# Substitutions at an antibody interface with a Synechococcales nucleotidyltransferase

The antibody Fv covers a helical surface of a Synechococcales nucleotidyltransferase, where alanine, valine and leucine side chains lie among acidic and basic ones. All structures and outcomes here are computed predictions, with no binding measurements behind them.

Target sequence: MELEELGLIQAFEFTHELSWLLIRDFLVDQGVAGISGSRDAVREAVVRQLLPQGDETVWMAMIRSRNLTSHPYNPAVAREIADLIVHRYGLAFQQLSGVMLERASSR

Starting design: VH: EVKLEESGGGLVQPGGSMKLSCAASGFEFKYRAMDWVRQSPEKGLEWVAEIWNLGDITAIHYAESVKGRFTVSRDDSKSSVYLQMNSLRAEDTGIYYCSGGFLEYWGQGTLVTVSA VL: QVVLTQSPGIMSASPGEKVTITCSASSSVNYVYWFQQKPGTSPKLWIYSTSNLASGVPARFRGSGSGTSYSLTISRMEAEDAATYYCQQYSNNAYTFGGGTKLEIK

Co-folded model of the target and the binder:
Amino acid sequence: MELEELGLIQAFEFTHELSWLLIRDFLVDQGVAGISGSRDAVREAVVRQLLPQGDETVWMAMIRSRNLTSHPYNPAVAREIADLIVHRYGLAFQQLSGVMLERASSR
Amino acid sequence: EVKLEESGGGLVQPGGSMKLSCAASGFEFKYRAMDWVRQSPEKGLEWVAEIWNLGDITAIHYAESVKGRFTVSRDDSKSSVYLQMNSLRAEDTGIYYCSGGFLEYWGQGTLVTVSA
Amino acid sequence: QVVLTQSPGIMSASPGEKVTITCSASSSVNYVYWFQQKPGTSPKLWIYSTSNLASGVPARFRGSGSGTSYSLTISRMEAEDAATYYCQQYSNNAYTFGGGTKLEIK
């Protein structure tokens, strides 16, 4: 149980890092300058409709969750983050993947 | 043991107001998403509202059928979640369940009847 | 919003029969959850993330599907399985449920 949660959290950390770097690289390719971190990338992605406006809260919560995972293990926090990954963050990653594939196909 | 106990239901006339409460125990309430789900013979199960917190971030969402009329809130010091229902309609009649952990835990429900 | 349509609405099965309940989505969803409800009780999470049995659920239950088409299967009907089953999904910041399938024992 705790080992499975830690593995899920590690997968989230990795996937979130890749996702915001993918968003940043896409925006840079579109000519956007000044992306200084994941918050900037998420906000600009919403403006350019790479992410739905309704998803901004979830992506900001991911940034908060990622920051919390850099602290010593807390079972209550880890369980909450694991629940968010399963019920919210995984869906957001899948939605981003679909948008990026669609945009790649239209080139 | 997780326990969710709803209260505050009853009979109310159309256009009236009612506030439901749900007391929670047996889990870390502060970190858990809490939802209201209602059930009627006509519509079956229907999600109503969700509230969850992560630090300074609060996410609140409503079903379209209740937006502008219902308000969900929570008090972490009392391990409680609330549903303020205004401008009630006959179609709001049903059993209102408090649910936690993304619909994993359910209370026994409280009956709301909206009838003239 | 995604509409989930369950079929059939009501069915009967004899002990030992295979039962299949379907849940069709109006647009593609990532996962479907199933709830079991018996009269006078609250719904219970039965199958999560399409195919995983919740704690205490008998191995005769199986969930499957993807995209717009999902199912709950009971390999051998037992009397205790008589209940109403609801499918559920989450998308666009909202949950939606199917209309339910009432499963009766013959």
């Amino acid at each position: 149980m705790e080992l499975e949660e830690l593995g899920l959290i590690q997968a989230f950390e990795f996937t979130h890092e890749l996702s915001w770097l993918l968003i940043r690289d896409f925006l840079v390719d579109q000519g956007v300058a000044g992306i200084s971190g994941s918050r900037d990338a998420v906000r600009e992605a919403v403006v350019r409709q790479l992410l739905p406006q309704g998803d901004e809260t979830v992506w900001m919560a991911m940034i908060r969750s990622r920051n919390l995972t850099s602290h010593p293990y807390n079972p209550a926090v880890a369980r909450e983050i694991a629940d968010l990954i399963v019920h919210r963050y995984g869906l957001a990653f899948q939605q981003l993947s679909g948008v990026m594939l669609e945009r790649a196909s239209s080139r | 043991e997780v326990k969710l106990e709803e209260s505050g239901g009853g009979l109310v006339q159309p256009g009236g107001s009612m506030k439901l409460s749900c007391a929670a125990s047996g889990f870390e309430f502060k970190y858990r998403a809490m939802d209201w789900v209602r059930q009627s013979p006509e519509k079956g199960l229907e999600w109503v509202a969700e509230i969850w917190n992560l630090g300074d971030i609060t996410a609140i969402h409503y079903a379209e059928s209740v937006k502008g009329r219902f308000t969900v809130s929570r008090d972490d010091s009392k391990s409680s979640v609330y549903l303020q229902m205004n401008s009630l309609r006959a179609e709001d009649t049903g059993i209102y369940y408090c649910s936690g952990g993304f619909l994993e835990y359910w209370g026994q429900g409280t009956l709301v009847t909206v009838s003239a | 919003q995604v509409v989930l349509t369950q079929s059939p609405g009501i069915m009967s099965a004899s002990p030992g029969e295979k039962v299949t309940i379907t849940c069709s989505a109006s647009s593609s969803v990532n996962y479907v959850y199933w709830f079991q409800q018996k009269p006078g009780t609250s719904p219970k999470l039965w199958i999560y993330s399409t195919s995983n049995l919740a704690s205490g659920v008998p191995a005769r239950f199986r969930g499957s599907g993807s995209g717009t088409s999902y199912s709950l299967t009971i390999s051998r009907m037992e009397a205790e399985d008589a209940a109403t089953y609801y499918c559920q999904q989450y998308s666009n910041n909202a949950y939606t449920f199917g209309g339910g399938t009432k499963l009766e024992i013959k």

Numbering is sequential along each chain and follows no antibody convention. At the start, heavy-chain W52, L54 and I57 gather around target A61, and heavy-chain F102 lies against target D83, L84, H87 and R88. Target R88 also forms a salt bridge with heavy-chain E50 and hydrogen bonds with light-chain Y90 and Y95. Each design is made from, and compared with, the best so far, called the working design.

## 1. Light-chain Y31->K

With light-chain Y31->K, in CDR-L1, the modelled interface improves. The tyrosine rests against target L91, whereas the lysine donates a hydrogen bond to the backbone of target V86. A flexible side chain with a polar tip plausibly suits this spot better than a ring. The substitution is carried forward.

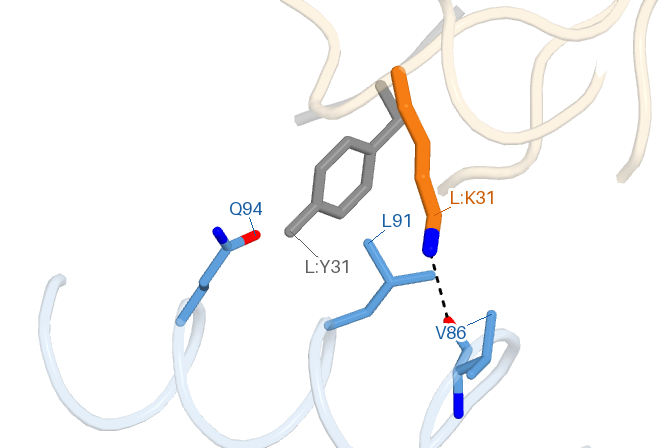
Light-chain Y31->K, with the old side chain in gray, the new one in orange, and target V86, L91 and Q94 in blue. Each close-up shows one of several predicted models, with close polar atoms joined by dashes; the description keeps to bonds found in a majority of the models.

## 2. Heavy-chain L54->F

Heavy-chain L54->F, in CDR-H2, is predicted to be deleterious. Leucine contacts target A61, R64, S65, L68 and L84. Phenylalanine keeps these and reaches target E80 and I81, while heavy-chain R32 gains a salt bridge to E80. The added contacts do not explain the decline, although the ring may be too bulky. Leucine stays.

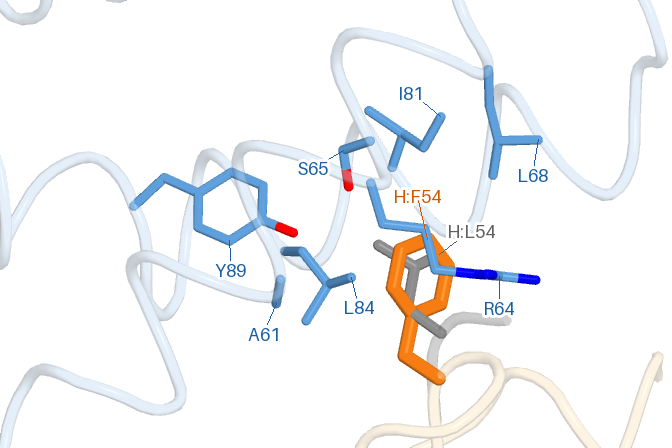
Heavy-chain L54->F among target A61, R64, S65, L68, I81, L84 and Y89.

## 3. Heavy-chain L54->I

Heavy-chain L54->I is predicted to be beneficial. Isoleucine retains the nonpolar target partners A61, L68 and L84 and gives up R64 and S65. Together with the phenylalanine result, this suggests that shape matters more here than breadth of contact. I54 joins the working design.

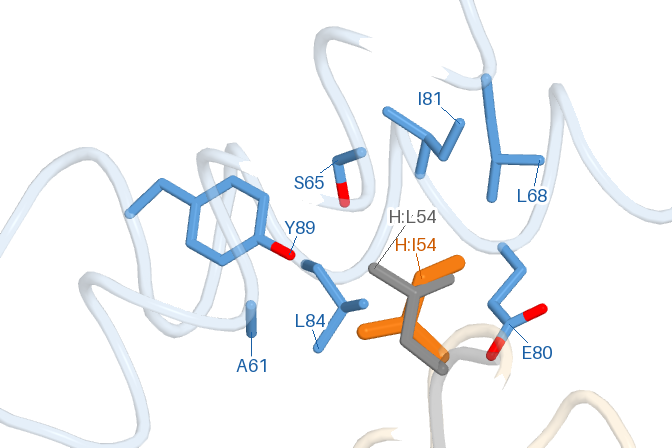
Heavy-chain L54->I among target A61, S65, L68, E80, I81, L84 and Y89.

## 4. Heavy-chain R32->D

With heavy-chain R32->D, in CDR-H1, the modelled interface deteriorates sharply. Arginine forms a salt bridge with target D83, despite lying near the like-charged target R79. The variant cannot be placed reliably, so its contacts are unknown, but replacing D83's partner with another acid is a likely cause. R32 is retained.

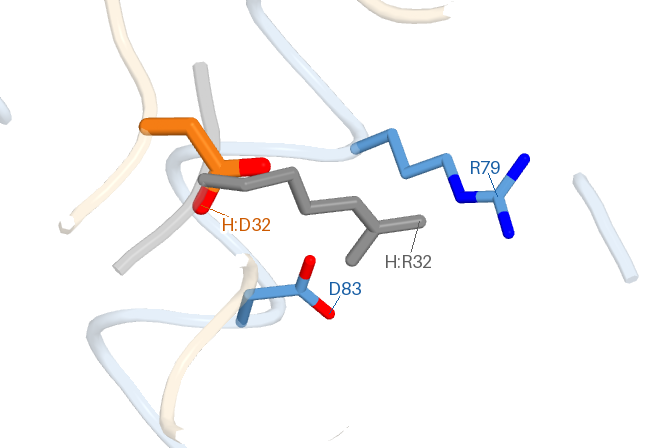
Heavy-chain R32->D beside target R79 and D83.

## 5. Heavy-chain G101->R and light-chain N30->V

Combining heavy-chain G101->R with light-chain N30->V improves the modelled interface. In CDR-H3, the glycine has no consistent target contact, and the arginine forms a salt bridge with target D83. In CDR-L1, valine keeps the asparagine's contact with target L91 and replaces its hydrogen bond to target Q94 with packing. The new charge pair, the more hydrophobic neighbor for L91, or both could be responsible. Both substitutions are carried forward.

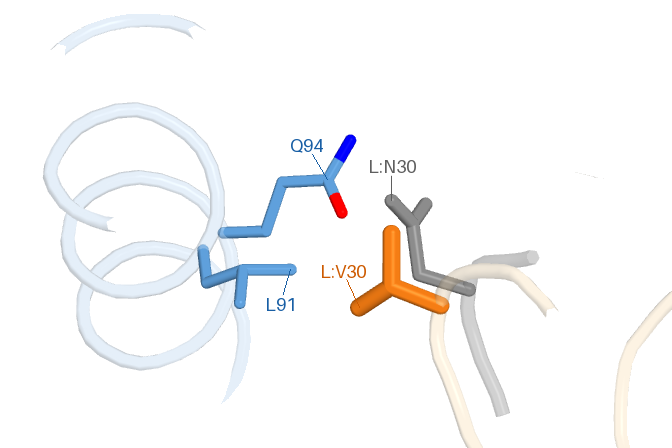
Light-chain N30->V beside target L91 and Q94.

## 6. Heavy-chain T58->I

The prediction for heavy-chain T58->I, in CDR-H2, is deleterious. Threonine only grazes target T57, and isoleucine makes no lasting contact. Nearby, heavy-chain I54 gains target R64 but loses the contact with target E80 that it has in the working design. These small changes offer no clear explanation. T58 stays.

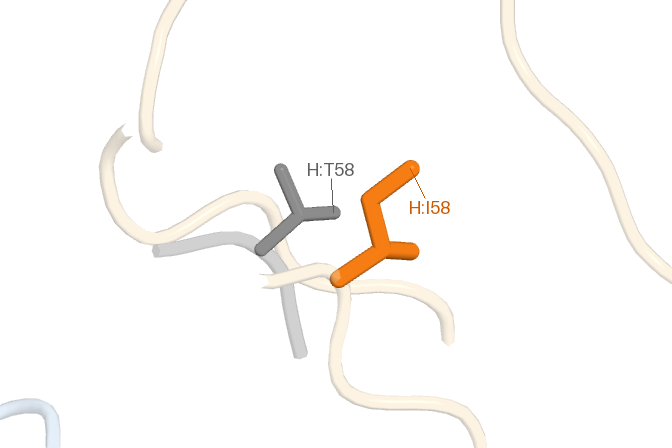
Heavy-chain T58->I, with no target residue close enough to be drawn.

## 7. Heavy-chain T58->V

Heavy-chain T58->V is predicted to be neutral. Like threonine, the similarly sized valine just brushes target T57, and heavy-chain I57 picks up a contact with target M60. The threonine hydroxyl therefore seems to contribute little. The working design is unchanged.

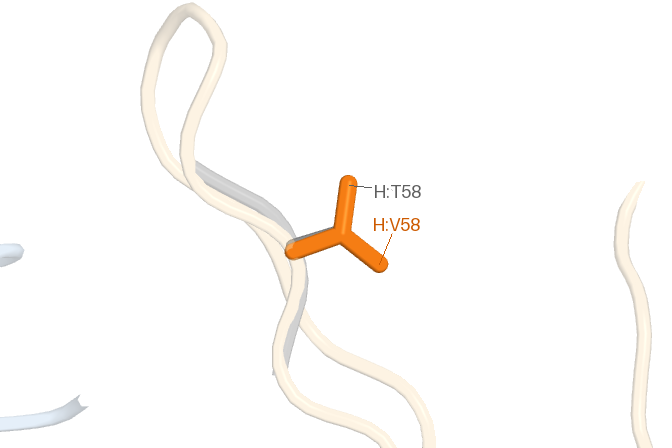
Heavy-chain T58->V, with no target residue within drawing range.

## 8. Heavy-chain N53->K

Heavy-chain N53->K, in CDR-H2, leaves the modelled interface about as favorable as before. Asparagine lightly touches target E80 and L84, while lysine skims only E80 and forms no salt bridge. Heavy-chain R32 does gain a bridge to E80, but heavy-chain Y31 and I54 lose contact with that residue, so the effects may cancel. The substitution is not adopted.

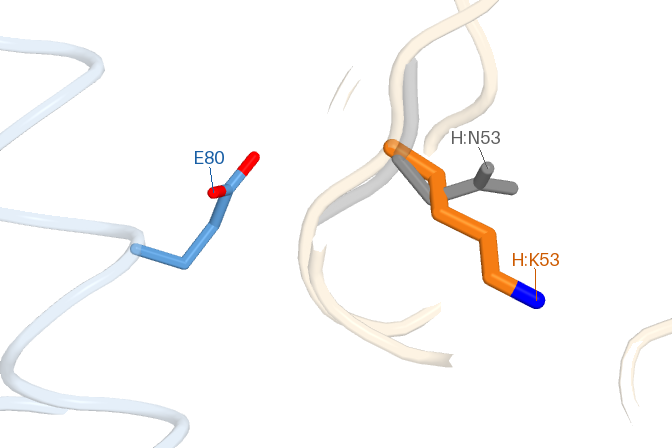
Heavy-chain N53->K near target E80.

## 9. Heavy-chain K30->E

The charge reversal heavy-chain K30->E, in CDR-H1, is predicted to be neutral. Neither side chain engages the target consistently, which probably explains the tolerance. Target E80 gains a salt bridge with heavy-chain R32 and loses contact with heavy-chain I54. K30 remains.

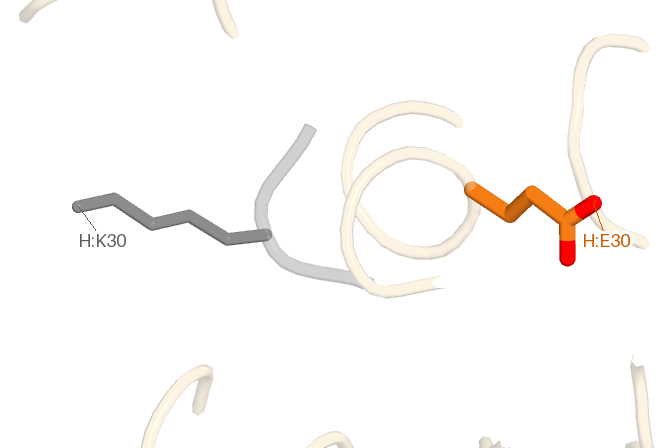
Heavy-chain K30->E, with the old binder laid onto the new pose and no target residue near enough to draw.

## 10. Heavy-chain F102->Q

Heavy-chain F102->Q, in CDR-H3, is predicted to be strongly deleterious. The phenylalanine ring sits against target D83, L84, H87 and R88, and with glutamine no dependable bound arrangement emerges. A smaller, polar amide presumably cannot replace this broad nonpolar face. F102 is kept.

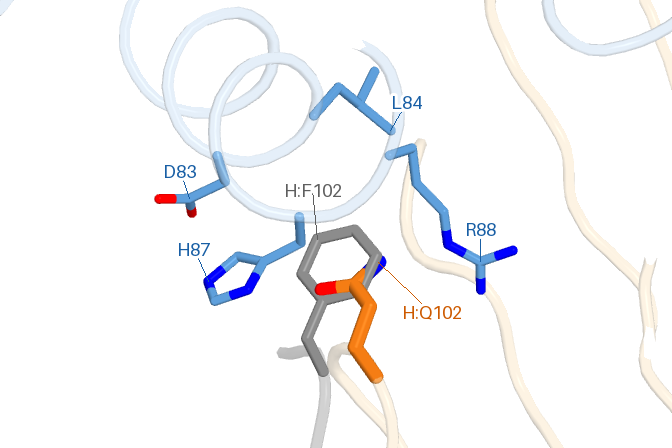
Heavy-chain F102->Q with target D83, L84, H87 and R88.

## 11. Heavy-chain T58->R

With heavy-chain T58->R, the modelled interface neither improves nor deteriorates appreciably. Arginine, like threonine, makes only marginal contact with target T57, consistent with a peripheral position. Heavy-chain R32 gains a salt bridge to target E80 and heavy-chain I57 reaches target M60, without net benefit. The working design keeps threonine.

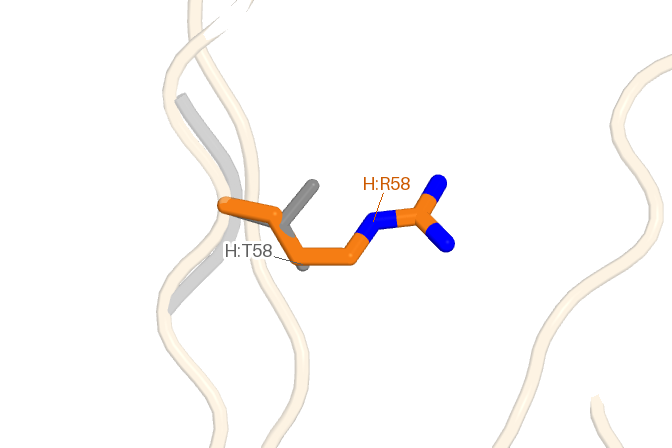
Heavy-chain T58->R, with no target residue close enough to appear.

## 12. Heavy-chain W52->E

Heavy-chain W52->E, in CDR-H2, causes the modelled interface to deteriorate markedly. Tryptophan covers target A61, L84 and R88. Glutamate forms a salt bridge with R88, but the Fv shifts: heavy-chain Y31 loses target A76, and heavy-chain I54 loses target L68 and E80. A charge pair apparently cannot make up for the large ring, which may also hold neighboring residues in position. W52 stays.

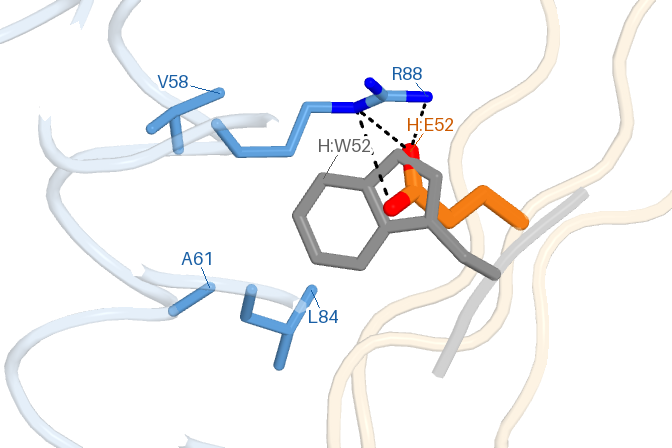
Heavy-chain W52->E with target V58, A61, L84 and R88.

## 13. Heavy-chain D56->K

For heavy-chain D56->K, in CDR-H2, the predicted effect is severely deleterious. Aspartate forms a salt bridge with target R64, whereas lysine finds no stable partner. Heavy-chain I54 also loses target E80, and heavy-chain I57 loses target A61. Repulsion from R64 may compound the missing bridge and disturb the loop. D56 is retained.

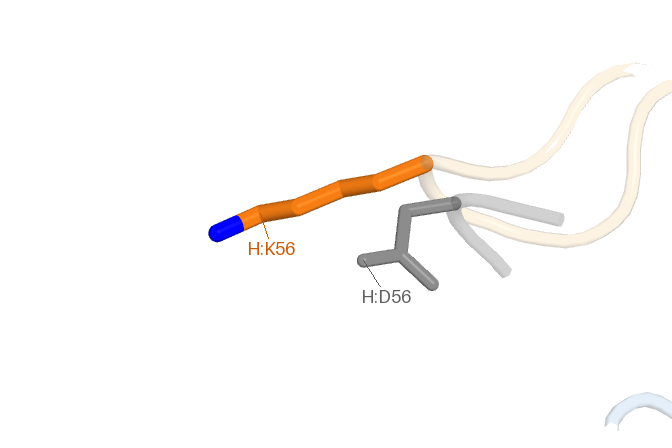
Heavy-chain D56->K, with the old binder laid onto the new pose and no target residue within drawing range.

## 14. Heavy-chain W52->R and F102->K

Together, heavy-chain W52->R and F102->K are predicted to be highly deleterious. Both original rings lie against target L84 and R88, and the variant has no trustworthy placement. Lost aromatic packing and added positive charge near R88 are plausible causes, though the share of each substitution is unresolved. Neither is adopted.

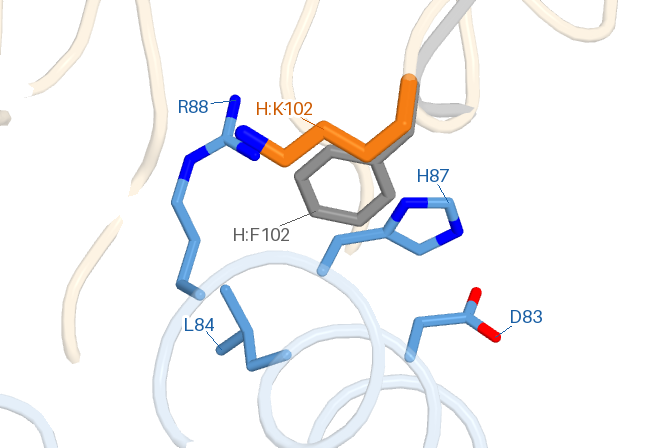
Heavy-chain F102->K, with the variant laid onto the earlier design's pose beside target D83, L84, H87 and R88.

## 15. Heavy-chain R32->Y and I57->D

When heavy-chain R32->Y accompanies I57->D, the modelled interface deteriorates greatly. In the working design, R32 lies near target R79 and no longer bridges to target D83; the tyrosine rests against D83. I57 contacts target A61 and R64, but aspartate holds neither, and heavy-chain I54 loses target L68, E80 and L84. A charge may disrupt the hydrophobic face of CDR-H2, but the tyrosine could also contribute. Both substitutions are dropped.

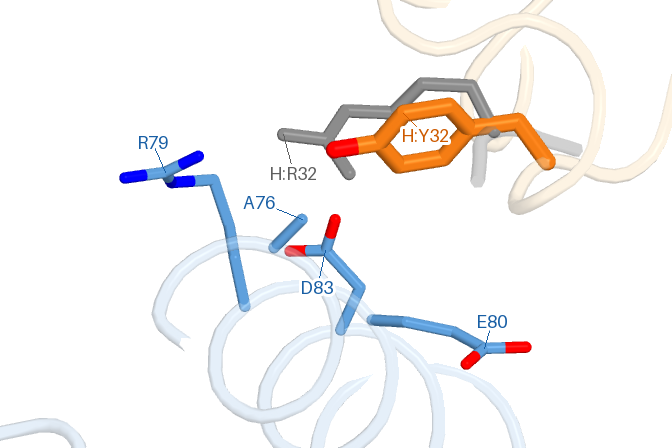
Heavy-chain R32->Y with target A76, R79, E80 and D83.

## 16. Heavy-chain N53->K and I57->V

The pairing of heavy-chain N53->K with I57->V is predicted to be neutral. Valine preserves isoleucine's contacts with target A61 and R64, suggesting that a smaller aliphatic group suffices. Lysine keeps asparagine's faint contact with target E80 but not with target L84. E80 again gains a salt bridge with heavy-chain R32 and loses heavy-chain I54. The working design stands.

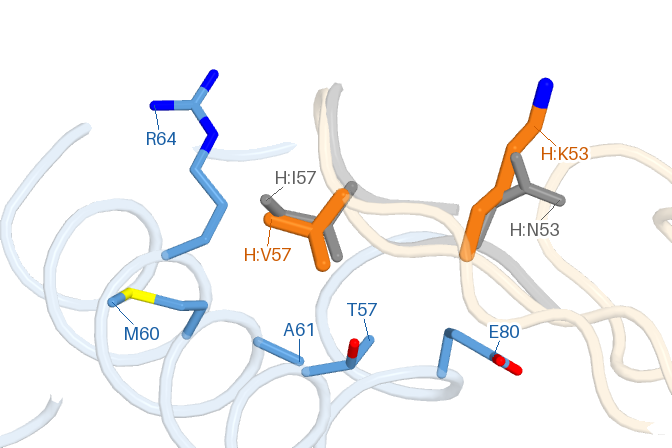
Heavy-chain I57->V and N53->K with target T57, M60, A61, R64 and E80.

## Final design and what the target favors

Design 5 is the best overall, carrying heavy-chain L54->I and G101->R with light-chain N30->V and Y31->K. Its interface is modelled with confidence and is predicted to be far better than the starting one.

Final design: VH: EVKLEESGGGLVQPGGSMKLSCAASGFEFKYRAMDWVRQSPEKGLEWVAEIWNIGDITAIHYAESVKGRFTVSRDDSKSSVYLQMNSLRAEDTGIYYCSGRFLEYWGQGTLVTVSA VL: QVVLTQSPGIMSASPGEKVTITCSASSSVVKVYWFQQKPGTSPKLWIYSTSNLASGVPARFRGSGSGTSYSLTISRMEAEDAATYYCQQYSNNAYTFGGGTKLEIK

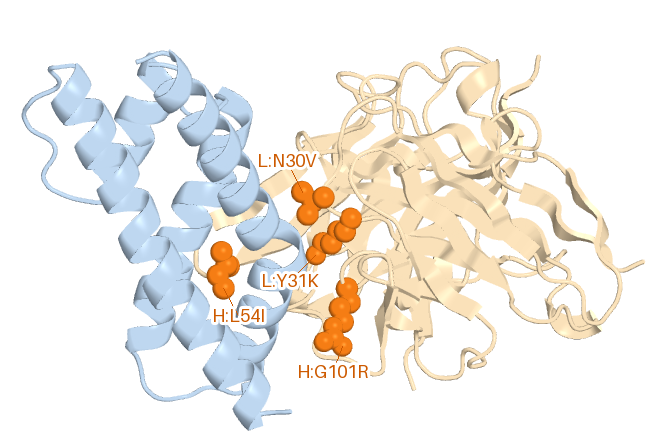
The whole final complex, with the target in pale blue, the binder in pale orange, and side chains that differ from the start as orange spheres.

The predictions favor an aromatic core, with heavy-chain W52 and F102 against target L84 and R88. Beside it, they favor branched aliphatic side chains around target A61: isoleucine at heavy-chain 54, and isoleucine or possibly valine at heavy-chain 57.

Around this core, the favored design pairs opposite charges: heavy-chain D56 with target R64, and heavy-chain R101 with target D83. Light-chain K31 offers a hydrogen bond to the backbone of target V86, and light-chain V30 covers target L91, although the benefit of V30 and R101 is seen only jointly. Heavy-chain E50 and light-chain Y90 and Y95 still engage target R88, but no substitution tests them.

The predictions argue against polar or charged replacements for the core rings, phenylalanine at heavy-chain 54, charge reversal at heavy-chain 32 or 56, and heavy-chain Y32 combined with D57. The substitutions tried at the peripheral heavy-chain positions 30, 53 and 58 bring no predicted gain, and isoleucine at 58 is unfavorable.